# A nanobody interface on a DUF982 domain-containing protein

The surface covered by this nanobody (VHH) is a largely nonpolar stretch of β-strand, with neighbouring loops and the C-terminal tail, on a DUF982 domain-containing protein from *Mesorhizobium liriopis*. All structures and binding effects come from computational models of the interface, not from measurement.

Target: MEHLSFHTPLVIFARDPSEVVLISTVAEALAFLFVRAQREDNRHWKAALESCRIAELGRGTTTAARSTFVAAIRQAGMLVDVNLAAI

Starting nanobody: QVQLQESGGGLVQAGGSLRLSCAASGRTFSYVAMGWFRQAPGKEREFVAAIVRITGATKYVDSVKGRFTISRDNSKNTVYLEMNSLKPEDTAVYYCGAFKYLNLDNVPPENVAYWGQGTQVTVSS

Predicted structure:
């Protein structure tokens, strides 16, 4: 059973350490944000956490959660591929 | 749910070559990399090679560098392991694995999300 799945998965090319990570759901996005926690004053990271949390509460959308997550990842300097299905 | 099917194993004389294939089916959007592990009788399953699906970046265990080549055909959801200059020490069951997460600096078998059933490679002297 899928819980709050993104329409298309995200692939993150993370650094420190260098990793390739598949993110397909709001829960996976939240886990990534927690594992790679940024400084307390990172507004983009906080916005992604909130948007994902709101989606889990049924008060936001997975589309908004995905968009804010992608923005946070890119602002943190990581590459994100939004088109895995196009390969 | 991703299903992995290995093929291409067999018996070969030392110095010979084999080409293994691993075809993925099912939810093929559920992994970012594939690779090969091997397990000789009485030993732990060890990493052999991996390839990142999107970039084609590869990693090999030192004992196979220069002899083995991993490649992929994304249109077929298939990876290949071309094994040349085979040695008796390469004898093992070779398992295909698919990853939702891959750190190329350290690829333990615990990180594999989906396993194949394995294919036997036997290298005789």
């Amino acid at each position: 059973m899928e819980h709050l799945s993104f329409h298309t998965p995200l692939v993150i090319f993370a650094r420190d350490p260098s990793e390739v990570v598949l993110i397909s759901t709001v829960a996976e996005a939240l886990a990534f944000l927690f594992v790679r926690a940024q400084r307390e004053d990172n507004r983009h990271w906080k916005a992604a956490l909130e948007s994902c949390r709101i989606a889990e509460l049924g008060r936001g959308t997975t589309t908004a959660a995905r968009s804010t997550f992608v923005a946070a990842i890119r602002q943190a300097g990581m590459l994100v591929d939004v088109n895995l299905a196009a390969i | 749910q991703v299903q992995l099917q290995e093929s291409g194993g067999g018996l070969v004389q030392a110095g010979g070559s084999l080409r293994l294939s691993c075809a993925a089916s099912g939810r093929t959007f559920s992994y970012v990399a594939m690779g090969w592990f091997r397990q000789a009788p009485g030993k732990e399953r060890e990493f052999v090679a991996a390839i990142v699906r999107i970039t084609g970046a590869t990693k090999y265990v030192d004992s196979v560098k220069g002899r083995f080549t991993i490649s992929r055909d994304n249109s077929k959801n298939t990876v290949y392991l071309e094994m040349n200059s085979l040695k008796p020490e390469d004898t093992a069951v070779y398992y295909c694995g698919a990853f939702k997460y891959l750190n190329l600096d350290n690829v333990p078998p615990e990180n594999v999300a989906y396993w194949g059933q394995g294919t036997q490679v036997t290298v005789s002297s």

Numbering is sequential along each chain rather than by an antibody scheme. Substitutions are always in the binder, and each design is made from and compared with the baseline, the best design so far.

Initially, binder Lys100 and Leu102 in CDR3 form backbone hydrogen bonds with target Leu22 and Val20, respectively. Binder Val32 in CDR1 rests on target Val11, Val20 and Leu22, while CDR2 reaches toward target Phe13 and the tail.

## CDR3 and the target strand

Relative to the starting design, p.Lys100Arg strengthens the predicted association. Arginine keeps lysine's backbone bond and packing with target Leu22 and adds a salt bridge to target Glu28, probably through its longer reach and broad charged tip. Although binder Ile54 loses contact with target Ile87, this design becomes the baseline.

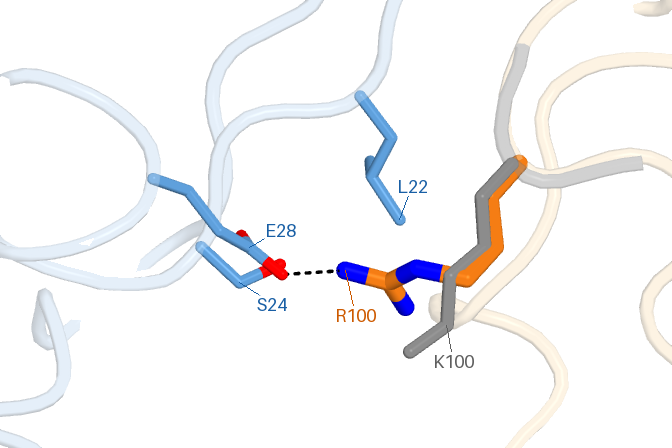
p.Lys100Arg near target Leu22, Ser24 and Glu28, with the old side chain gray, the new one orange and target residues blue. Dashes in these pictures mark polar contacts in a single prediction; some don't hold up in repeat predictions, and the text doesn't count them.

Scoring p.Val32Pro, p.Arg100Thr, p.Leu102Ile and p.Asn103Ser together suggests much poorer binding. No reliable complex emerges. Threonine cannot form the salt bridge and proline may distort CDR1, but neither effect is isolated.

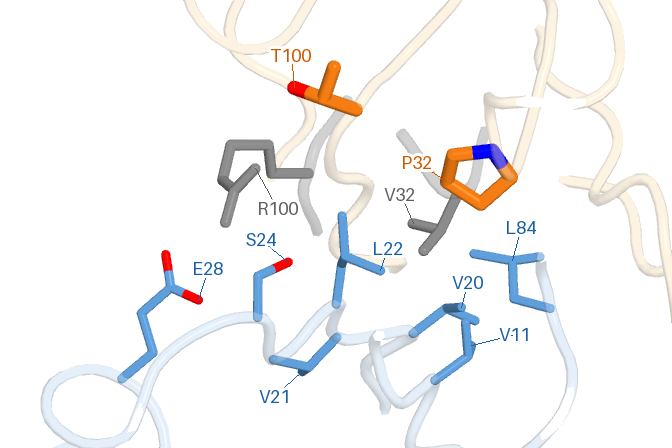
p.Val32Pro and p.Arg100Thr with target Val11, Val20, Leu22 and Glu28.

With p.Arg100His alone, predicted binding deteriorates sharply. The model finds no dependable placement for the binder. Histidine is shorter and mostly uncharged, so it is probably a poor partner for target Glu28.

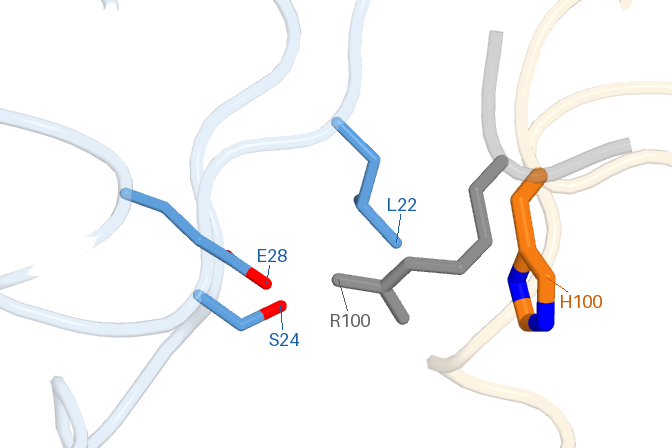
p.Arg100His beside target Leu22, Ser24 and Glu28.

With p.Leu102Phe in place, the binder is expected to bind about as well as the baseline. The backbone bond to target Val20 persists, and the ring finds no packing partner. Binder Leu104 gains a backbone bond and packing with target Ser18, without evident benefit, so Leu102 stays.

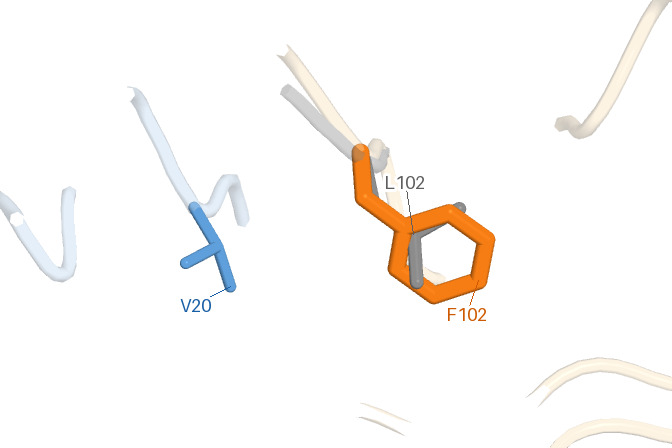
p.Leu102Phe beside target Val20.

## CDR2, CDR3 and the flanking surface

Computationally, the binder carrying p.Ile54Trp compares very unfavorably with the baseline. Both side chains touch target Val11, Phe13 and Leu84, but tryptophan loses the contact with target Asp81. The rigid indole may fit poorly here, and new contacts between binder Leu104 and target Ser18 do not compensate.

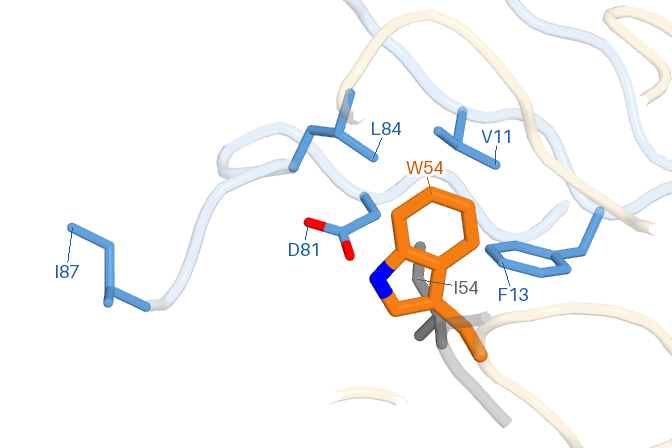
p.Ile54Trp among target Val11, Phe13, Asp81 and Leu84.

Bearing p.Tyr101Phe, the binder is predicted to bind more strongly. In the baseline, this CDR3 tyrosine only packs against target Val21, whereas phenylalanine lies against both Val21 and Glu19. Removing the hydroxyl may let the ring settle with less cost in displaced water. Phe101 joins Arg100 in the baseline.

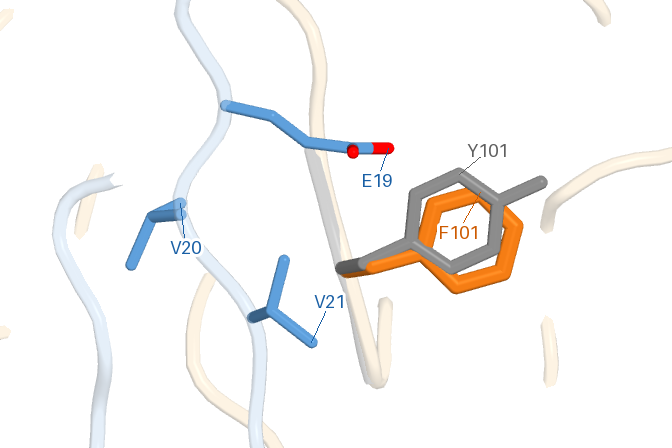
p.Tyr101Phe beside target Glu19, Val20 and Val21.

Together, p.Val32Glu, p.Arg53Leu, p.Ile54Tyr and p.Thr55Trp greatly weaken the predicted association. The binding mode becomes uncertain. A charge facing target Val11, Val20 and Leu22 could be costly, as could two large rings near target Phe13, but their effects cannot be separated.

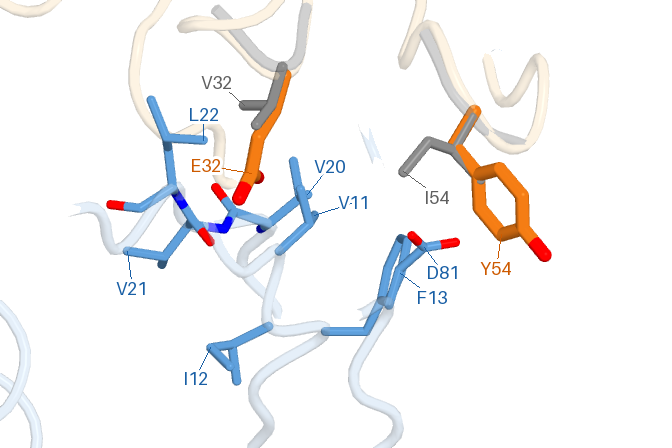
p.Ile54Tyr and p.Val32Glu, laid onto the earlier design's pose, near target Val11, Phe13, Leu22 and Asp81.

Scoring p.Asn103Ile suggests much poorer binding. This CDR3 asparagine only grazes target Pro17, Ser18 and Glu19, while isoleucine packs against Pro17 and Glu19. The added contact does not explain the decline; asparagine may better suit the loop's shape or polar surroundings.

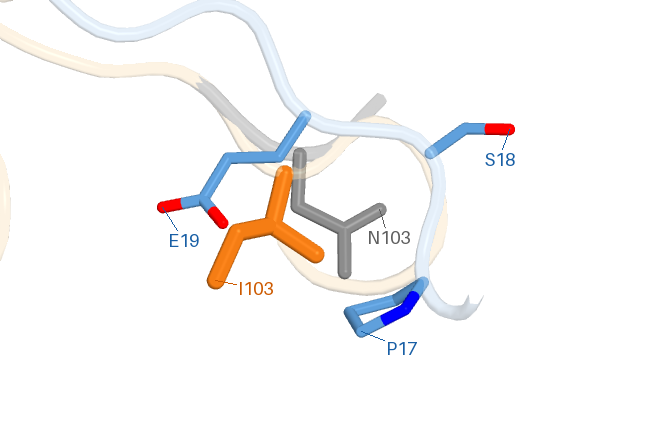
p.Asn103Ile near target Pro17, Ser18 and Glu19.

For p.Arg100Met, predicted binding falls steeply. The backbone bond to target Leu22 survives, but the salt bridge to target Glu28 disappears. A long, flexible side chain is apparently insufficient without the charge.

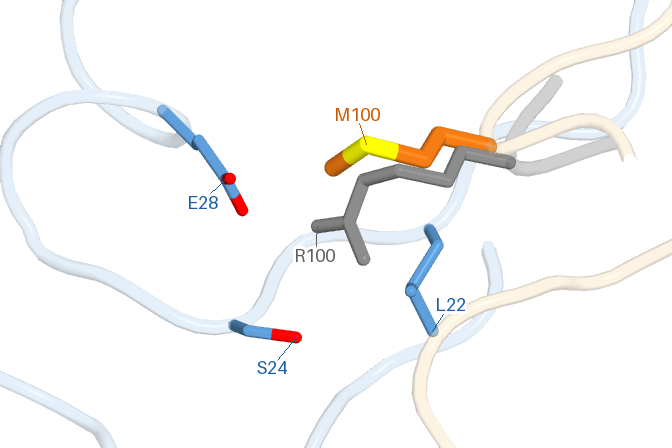
p.Arg100Met beside target Leu22, Ser24 and Glu28.

## Contacts shared among the three loops

With p.Phe29Ser, p.Arg100Lys, p.Phe101Tyr and p.Leu102Val, the binder is expected to bind less well. Lysine trades the target Glu28 salt bridge for packing on Leu22, tyrosine hydrogen-bonds to target Glu19, and valine adds packing on target Val20. Position 29 in CDR1 remains peripheral. Elsewhere, binder Leu104 bonds to the target Ser18 backbone, binder Ile54 leaves target Leu84, and binder Asp105 approaches the like-charged target Asp16. Reversing both earlier gains plausibly contributes to the loss.

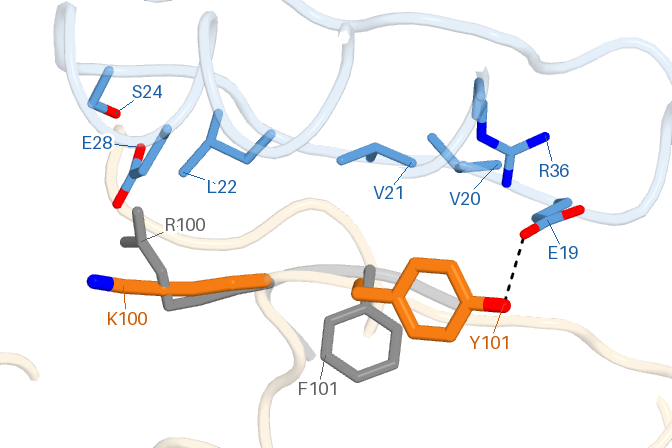
p.Arg100Lys and p.Phe101Tyr with target Glu19, Val21, Leu22 and Glu28.

In the model, the binder carrying p.Val32Thr fares far worse than the baseline. No convincing complex forms. Threonine nearly matches valine in shape, so the likely problem is a hydroxyl facing the nonpolar target Val11, Val20 and Leu22.

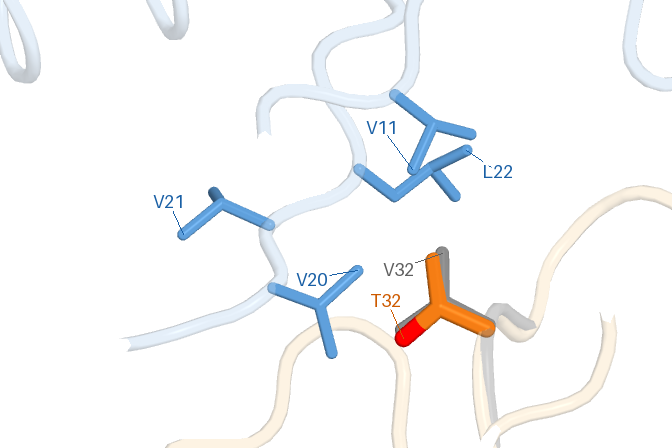
p.Val32Thr, laid onto the earlier design's pose, near target Val11, Val20 and Leu22.

Bearing p.Phe29Ser, p.Ile54Leu, p.Arg100Lys and p.Phe101Tyr, the binder is predicted to bind less strongly. Leucine keeps target Val11, Phe13 and Asp81 but misses Leu84, and serine makes only glancing contact. Again the salt bridge to target Glu28 is lost while tyrosine bonds to target Glu19, so leucine's own effect is unresolved.

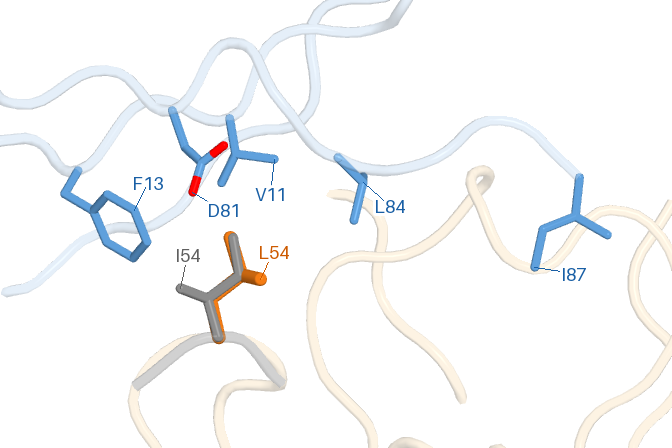
p.Ile54Leu among target Val11, Phe13, Asp81 and Leu84.

The combination of p.Ser30Phe, p.Val52Met, p.Phe101Asn and p.Leu102Asn markedly weakens the predicted association. The binder cannot be placed reliably. Losing the ring against target Val21 or crowding target Val20 with methionine could each contribute.

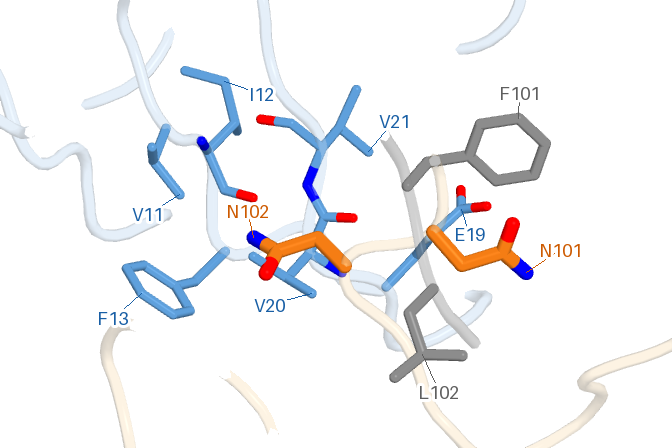
p.Leu102Asn and p.Phe101Asn, laid onto the earlier design's pose, near target Glu19, Val20 and Val21.

Scoring p.Arg53Ile, p.Ile54Arg, p.Thr55Asn and p.Leu102Ile together suggests better binding. Arg54 gives up packing on target Val11 and Phe13 but forms a salt bridge with Asp81, hydrogen-bonds to the Asn83 backbone and still touches Leu84. Position 53 releases target Ile87, Asn55 keeps target Phe13, and Ile102 keeps the backbone bond to target Val20. Binder Phe29 also gains contact with target Ala85. Arginine's polar contacts are a plausible but unisolated cause, and all four substitutions enter the baseline.

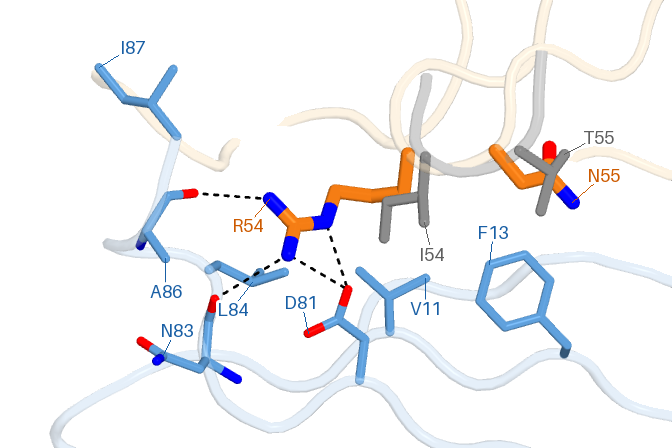
p.Ile54Arg and p.Thr55Asn with target Phe13, Asp81, Asn83 and Leu84.

## The strand edge and CDR1

With the reversion p.Ile102Leu, predicted binding deteriorates. Isoleucine therefore contributes to the preceding gain. Both residues make the same backbone bond to target Val20, so contacts do not explain the difference; β-branching may favor the extended backbone needed for strand pairing.

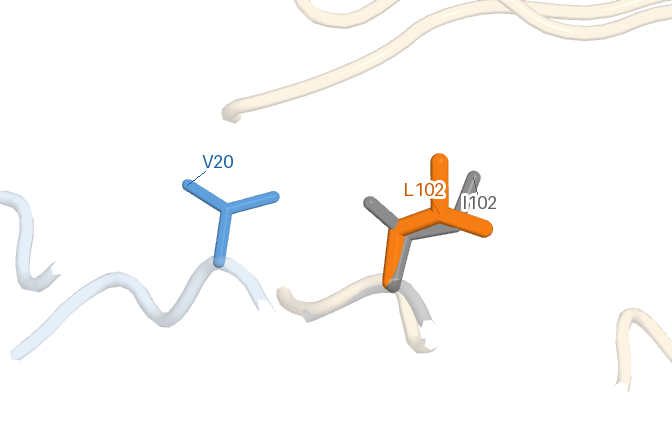
p.Ile102Leu beside target Val20.

With p.Ile102Tyr in place, the binder is expected to bind worse. The bond to target Val20 remains, and binder Leu104 gains a backbone bond to target Ser18 and packing on Ser18 and Glu19. The decline despite these additions again fits a preference for β-branching.

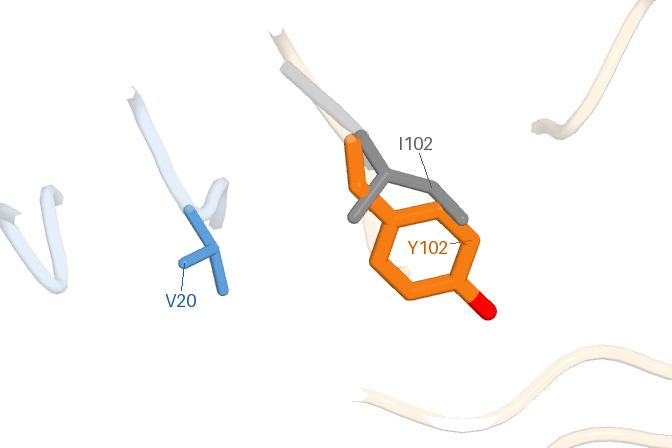
p.Ile102Tyr beside target Val20.

Computationally, the binder carrying p.Phe29Trp, p.Asn55Thr, p.Arg100Phe and p.Ile102Ser falls far below the baseline. No trustworthy arrangement is found. The design removes both the charge facing target Glu28 and the branching at position 102, leaving tryptophan's fit against target Leu84 and Ala85 unknown.

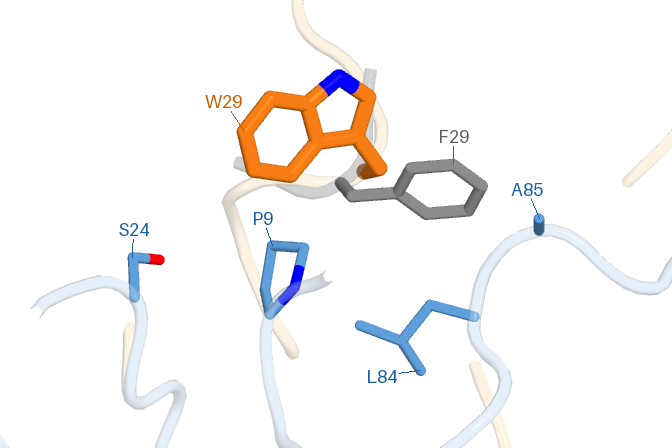
p.Phe29Trp, laid onto the earlier design's pose, near target Pro9, Leu84 and Ala85.

Bearing p.Arg100Trp, the binder is predicted to bind much less strongly. As with methionine, the backbone bond to target Leu22 stays while the salt bridge to target Glu28 goes. Aromatic bulk appears unable to replace the charge.

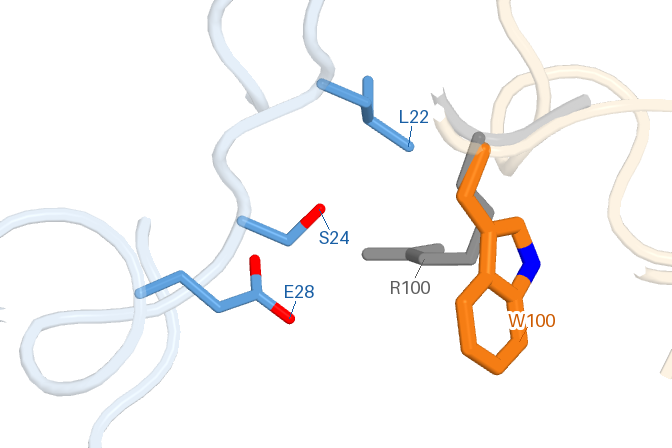
p.Arg100Trp beside target Leu22, Ser24 and Glu28.

Relative to the baseline, p.Tyr31Met greatly weakens the predicted association. Either residue only brushes target Leu22, yet binder Phe29 loses its packing on target Leu84 and Ala85. Tyr31 may therefore act indirectly by holding CDR1 in shape.

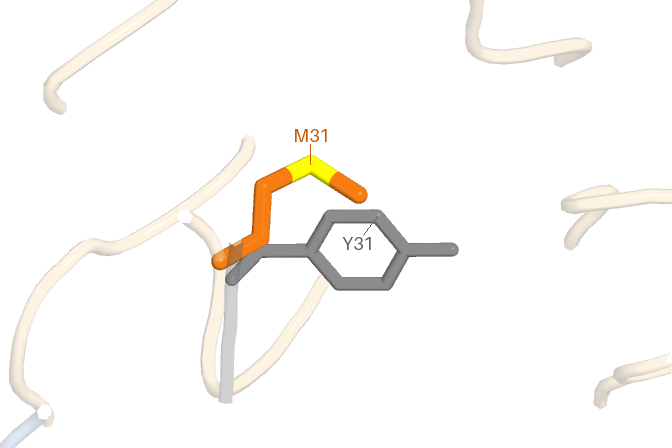
p.Tyr31Met, with no target residue close enough to be drawn.

## The resulting interface

The best design overall carries p.Arg53Ile, p.Ile54Arg, p.Thr55Asn, p.Lys100Arg, p.Tyr101Phe and p.Leu102Ile. It is predicted to bind far better than the starting nanobody, with moderate confidence in the modelled interface.

Final nanobody: QVQLQESGGGLVQAGGSLRLSCAASGRTFSYVAMGWFRQAPGKEREFVAAIVIRNGATKYVDSVKGRFTISRDNSKNTVYLEMNSLKPEDTAVYYCGAFRFINLDNVPPENVAYWGQGTQVTVSS

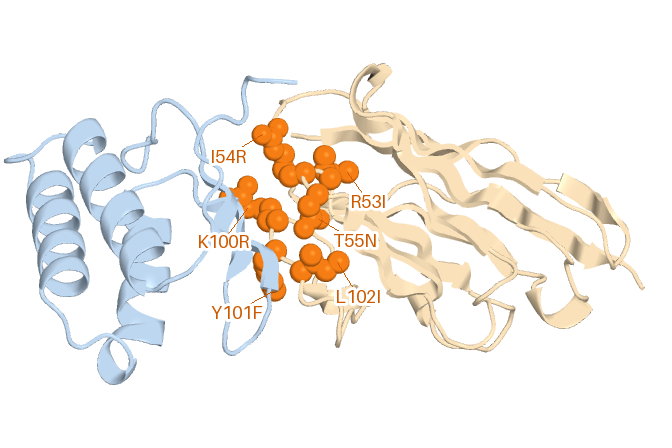
The whole final complex, with the target pale blue, the binder pale orange and side chains that differ from the start as orange spheres.

The predictions favor a binder that pairs its CDR3 backbone with target Val20 and Leu22 and offers positive charge to the acidic residues flanking the site. Binder position 100 prefers arginine, which reaches target Glu28; lysine does less well, and histidine, methionine and tryptophan do poorly. Position 101 prefers phenylalanine against target Val21, and position 102 prefers isoleucine to leucine or tyrosine. Arg54 appears well matched to target Asp81 and Asn83, although it is only assessed alongside other substitutions.

The favored nonpolar core keeps binder Val32 on target Val11, Val20 and Leu22, supported by binder Val52 on Val20, with binder Phe29 against the target's tail. Binder Tyr31 and Asn103 are best retained despite little direct contact. The models argue against even a small polar group at position 32, tryptophan at 54 and isoleucine at 103, and they do not reward extra contacts around target Ser18 for their own sake.